# Mutations in a minibinder against an SCP domain-containing protein

The target is an SCP domain-containing protein from Neoptera.

Target sequence: MGCNSSEFQNECLKAHNEYRSKHKVPPLKLNKDLCHYAQEWAEHLSSKSIMQHRSQNKYGENIYYFFSSDLNHVVKGRDAVDSWYDEIKQHIFNLEPRTTGTGHFTQVVWKESKELGVGWKTNDKGQTFVVCNYSPPGNYIGKYAANVPPVGGF

Starting binder sequence: QRRRKSAGDVETIEVHNLPGIPRLVVRIKWGRDTASLEFRAEVENPHKPGEIADLAGLLDLSRRVAERLSEDEVLRIVRREVRKQLERITRNQ

All structures and binding effects described here are computed predictions rather than measurements.

## Round 1: L58F

Problem: What happens when L58, on the binder's fourth strand, becomes phenylalanine?

Solution: The mutation is predicted to be very harmful, so the starting design remains the parent, the best design so far. L58 rests against target F66, S68 and H73, and its backbone pairs with target F67 and S69. The variant cannot be placed reliably, perhaps because a rigid ring crowds this strand pairing.

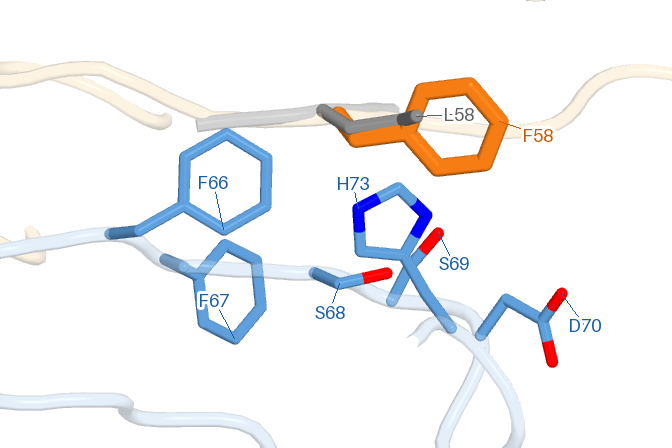
L58F near target F66, S68 and H73, with the old side chain gray, the new one orange and target residues blue. Dashes in these pictures mark polar contacts in a single prediction; the description keeps to bonds found in a majority of the models.

## Round 2: D54I

Problem: How does isoleucine compare with aspartate at position 54 on the same strand?

Solution: Predicted affinity rises sharply, and D54I is carried forward. D54 hydrogen-bonds to target H104 but sits near the target's similarly negative E87. I54 instead nestles against target S83, W84, E87 and H104. Relief of repulsion and added nonpolar contact probably outweigh the lost bond.

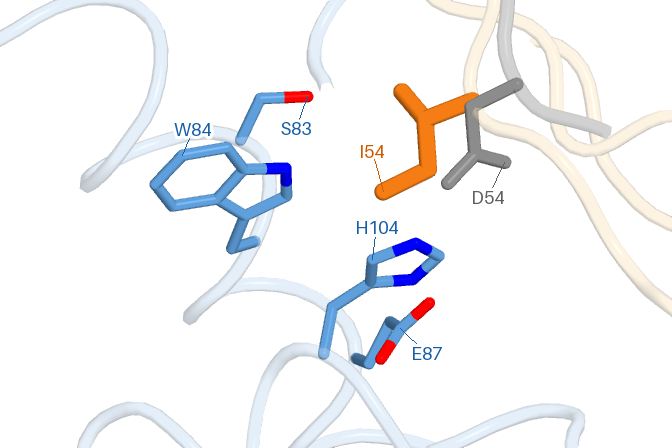
D54I beside target S83, W84, E87 and H104.

## Round 3: I54M

Problem: What does methionine do at that position?

Solution: The modelled interface deteriorates severely, and I54 stays. No dependable binding arrangement emerges. The patch around target W84 and H104 may suit a compact, branched side chain better than a long, flexible one, even though both are hydrophobic.

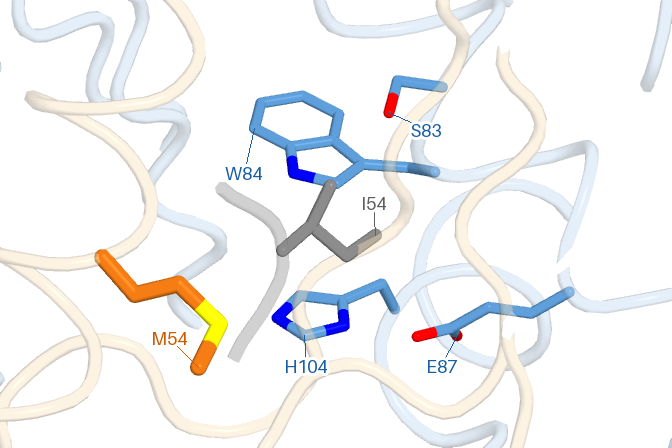
I54M overlaid on the parent's pose, with target S83, W84, E87 and H104.

## Round 4: G57S

Problem: What follows from giving G57, in strand 4, a serine side chain?

Solution: G57S is predicted to be strongly deleterious and is dropped. G57 only grazes target F66 and F67, but lies between binder residues that pair with the target's backbone. The variant has no trustworthy placement, suggesting that this spot needs glycine's small size or backbone freedom.

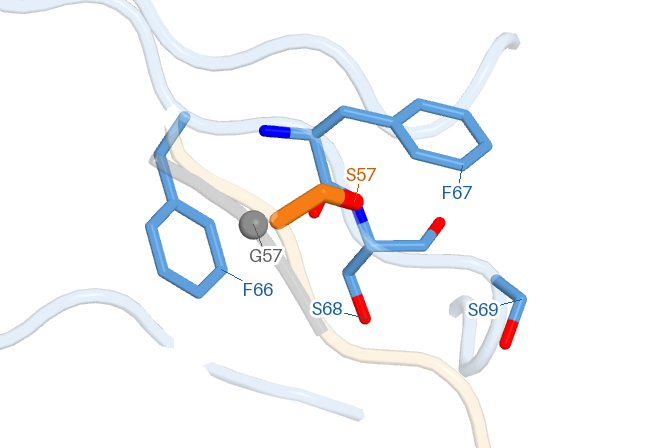
G57S superimposed on the parent's pose, with target F66, F67, S68 and S69.

## Round 5: L59P and R88A

Problem: How does the binder fare with L59P in strand 4 and R88A in helix 2?

Solution: Predicted affinity is far lower, and neither is kept. In the parent, L59 brushes target F67 and S69, while R88 leans on target Q127. The variant's position is uncertain. Proline may distort the strand and alanine may forfeit the Q127 contact, but their effects cannot be separated.

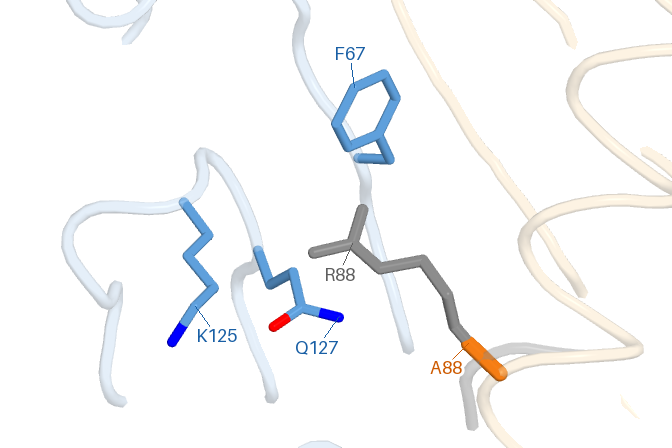
R88A overlaid on the parent's pose, with target F67, K125 and Q127.

## Round 6: L55I

Problem: Does exchanging L55 in strand 4 for its isomer, isoleucine, matter?

Solution: Predicted affinity falls, so the parent stands. L55 lies against target Y65, whereas I55 hardly reaches it and the binder adopts a different pose. Branching closer to the backbone may fit poorly in this particular parent.

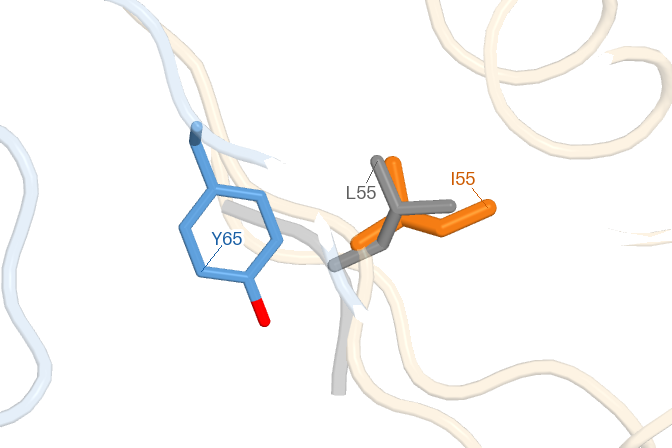
L55I beside target Y65, with the old binder laid onto the new pose.

## Round 7: A56N and D60L

Problem: What is the joint effect of A56N and D60L, both in strand 4?

Solution: The modelled interface improves, and both join the parent. N56 preserves alanine's contacts with target Y64 through F67, adding hydrogen bonds to target S83 and the Y65 backbone. L60 keeps the backbone bond to target S69 and replaces a like-charge encounter with target D70 by packing against it. Either change could explain the gain, which comes although binder L55 loosens from target Y65.

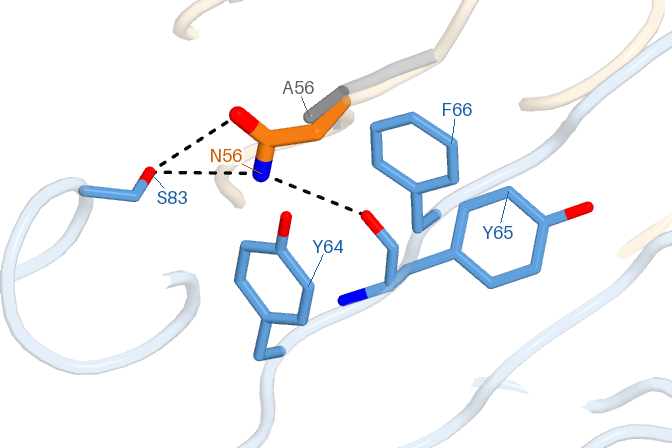
A56N among target Y64, Y65, F66 and S83.

## Round 8: S62P

Problem: What happens when proline replaces S62, farther along strand 4?

Solution: The mutation is predicted to be neutral and is not adopted. Neither residue touches the target consistently. Proline often disrupts strands, but this position lies beyond the stretch paired with the target, which may explain the tolerance.

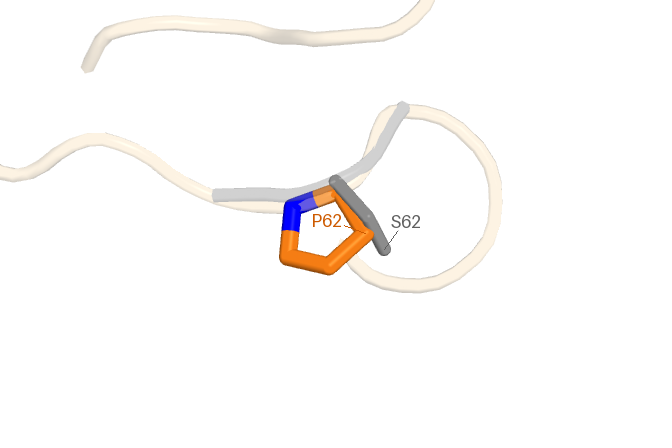
S62P, with no target residue near enough to draw.

## Round 9: E42L

Problem: How does leucine perform in place of E42 in strand 3?

Solution: E42L is predicted to be harmful, and E42 remains. Glutamate hydrogen-bonds to target Q90, while leucine finds no lasting partner. Binder R40 and Q85 also lose some packing, though L55 regains its contact with target Y65. The missing polar bond plausibly contributes to the decline.

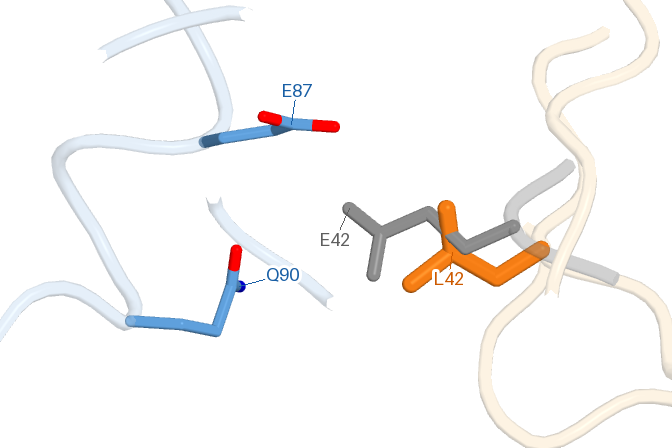
E42L near target E87 and Q90.

## Round 10: E51D

Problem: What comes of shortening binder loop residue E51 to aspartate?

Solution: Predicted affinity is about the same, and the parent is retained. E51 skims target T100, whereas D51 hydrogen-bonds to it. The contacts do not explain why this bond brings no clear benefit.

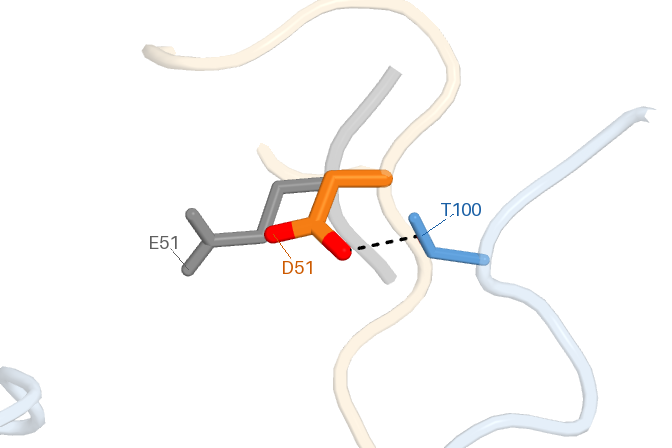
E51D beside target T100.

## Round 11: A53L and L55I

Problem: What happens when L55I is combined with its strand 4 neighbor A53L?

Solution: The pair is predicted to be beneficial, and both are carried forward. A53 has no stable target contact, while L53 lightly meets target M51. I55 sits against target Y65, which L55 only brushes in this parent. The contrast with round 6 could reflect A53L, the intervening A56N and D60L, or both.

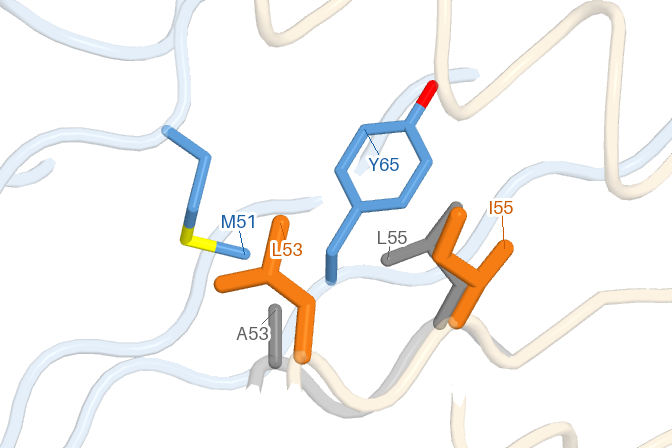
A53L and L55I with target M51 and Y65.

## Round 12: L59K

Problem: How does the binder respond to a positively charged lysine at position 59 in strand 4?

Solution: L59K is predicted to be harmless but offers no gain, so L59 stays. Leucine has glancing contact with target F67 and S69, and lysine with S69 alone. Neither side chain seems to contribute much.

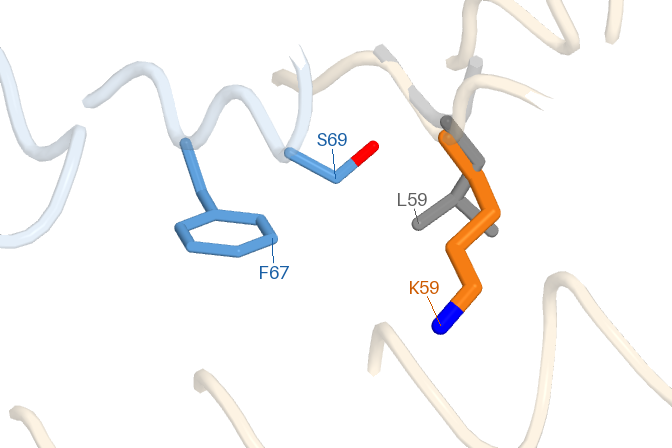
L59K near target F67 and S69.

## Round 13: G50N and N56M

Problem: What results from G50N in a binder loop together with N56M in strand 4?

Solution: Predicted affinity falls steeply, and both are discarded. In the parent, the G50 backbone bonds to target T100, and N56 to target S83 and Y65. The variant yields no reliable complex. Losing glycine may strain the loop, and methionine cannot reproduce asparagine's side-chain hydrogen bonds, so either could be responsible.

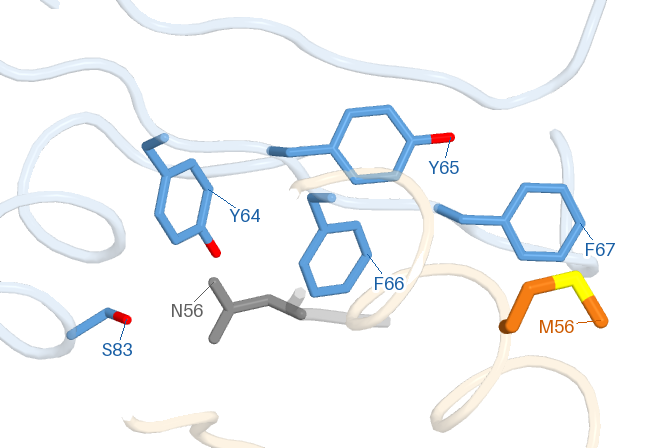
N56M placed on the parent's pose, with target Y64, Y65, F66, F67 and S83.

## Round 14: R40G

Problem: What is the effect of removing the R40 side chain from strand 3?

Solution: The modelled interface deteriorates, so R40 is kept. Arginine forms a salt bridge with target D86 and hydrogen-bonds to the side chain and backbone of target S83. Glycine supplies none of this. Binder G50, I52 and I54 also lose contacts, suggesting that R40 steadies a wider area.

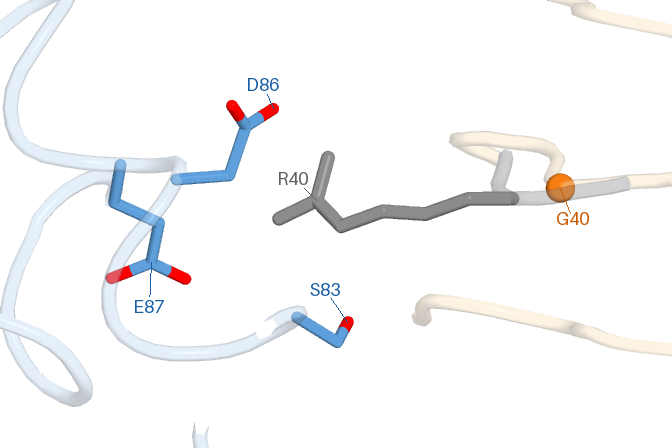
R40G beside target S83, D86 and E87.

## Round 15: I28V

Problem: What does trimming I28 in strand 2 to valine do?

Solution: Predicted affinity is essentially unchanged, and I28 stays. Neither residue engages the target steadily, and the binder apparently tolerates the smaller side chain.

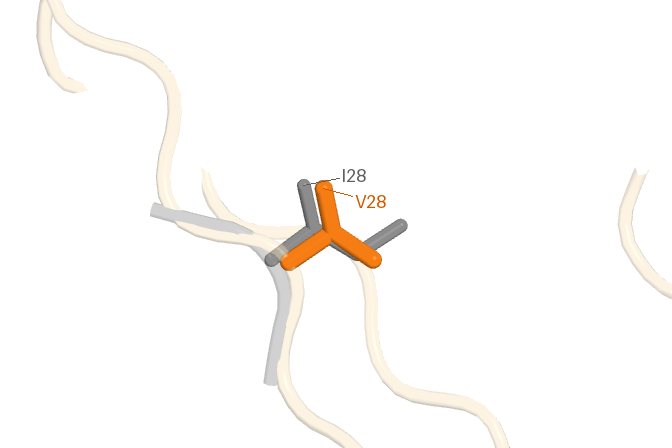
I28V, with no target residue within drawing distance.

## Round 16: E42F and N56F

Problem: How do phenylalanines fare at position 42 in strand 3 and 56 in strand 4?

Solution: Together they are predicted to be highly deleterious, and neither is adopted. F42 gives up the bond to target Q90. F56 retains backbone pairing and touches target Y64, F66 and S83, but lacks asparagine's extra hydrogen bonds. Binder R23 loses its salt bridge to target D86, and R40 its bonds to target S83. The rings probably disturb this polar network, though their separate shares are unknown.

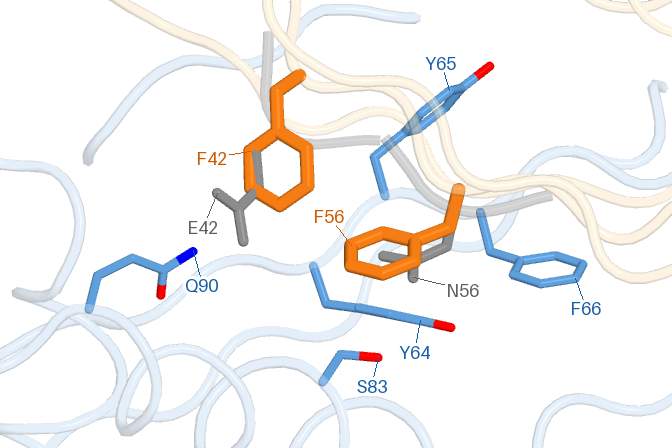
E42F and N56F with target Y64, Y65, F66, S83 and Q90.

## Round 17: I55S and R88H

Problem: What follows from I55S in strand 4 plus R88H in helix 2?

Solution: Predicted affinity is lower, and the parent stands. Small, polar S55 scarcely reaches target Y65, where I55 fits closely. R88 lightly contacts target S49, Y65, F67, K125 and Q127, but H88 only S49. A new bond from binder R91 to the target K48 backbone does not compensate. Lost packing at Y65 is a plausible cause, though neither mutation is isolated.

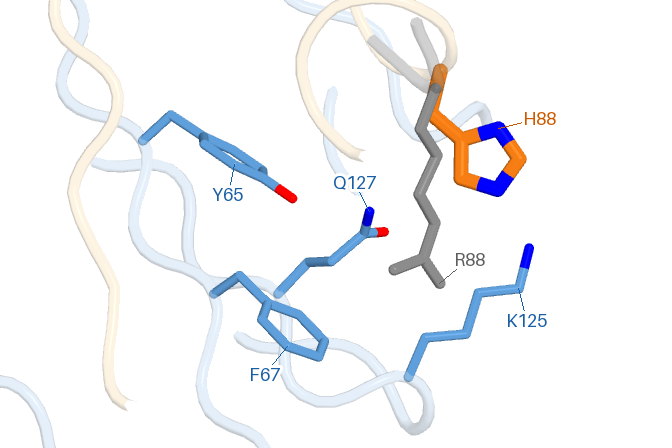
R88H near target Y65, F67, K125 and Q127.

## The resulting design

The best design overall carries A53L, D54I, L55I, A56N and D60L. Its interface is modelled with confidence, and its predicted affinity is far higher than the starting design's.

Final sequence: QRRRKSAGDVETIEVHNLPGIPRLVVRIKWGRDTASLEFRAEVENPHKPGEILIINGLLLLSRRVAERLSEDEVLRIVRREVRKQLERITRNQ

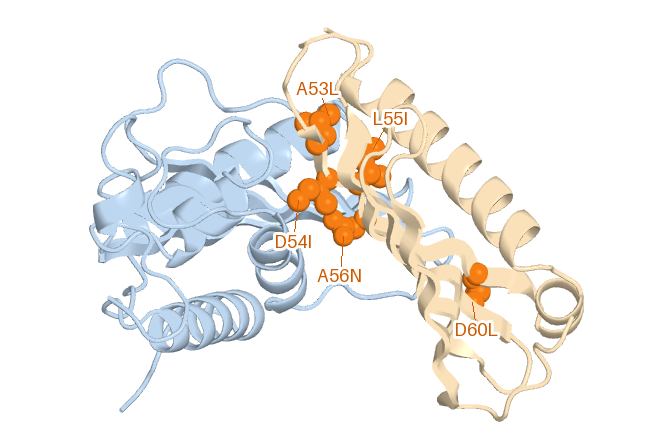
The final complex, with the target pale blue, the binder pale orange and side chains that differ from the start as orange spheres.

## What this target wants from a binder

The predictions favor a binder strand paired with the target backbone from Y65 to S69. Along it, they prefer isoleucine at 54, glycine at 57 and leucine at 58. Position 55 suits a hydrophobic side chain against target Y65, with the better isomer depending on context. N56 and L60 are favored as a pair, as are L53 and I55.

On strand 3, the predictions favor polar partners: R40 for target S83 and D86, and E42 for target Q90. Binder E81, Q85 and I89 add helix contacts around target M51, Y65 and F67, but their preferences are untested.

The models argue against acidic residues beside target E87 and possibly D70, methionine at 54, added bulk at 57 or 58, and removing the polar side chains at 40 or 42. Large hydrophobic residues at 56, serine at 55 and proline at 59 also look risky, although that evidence comes only from paired mutations.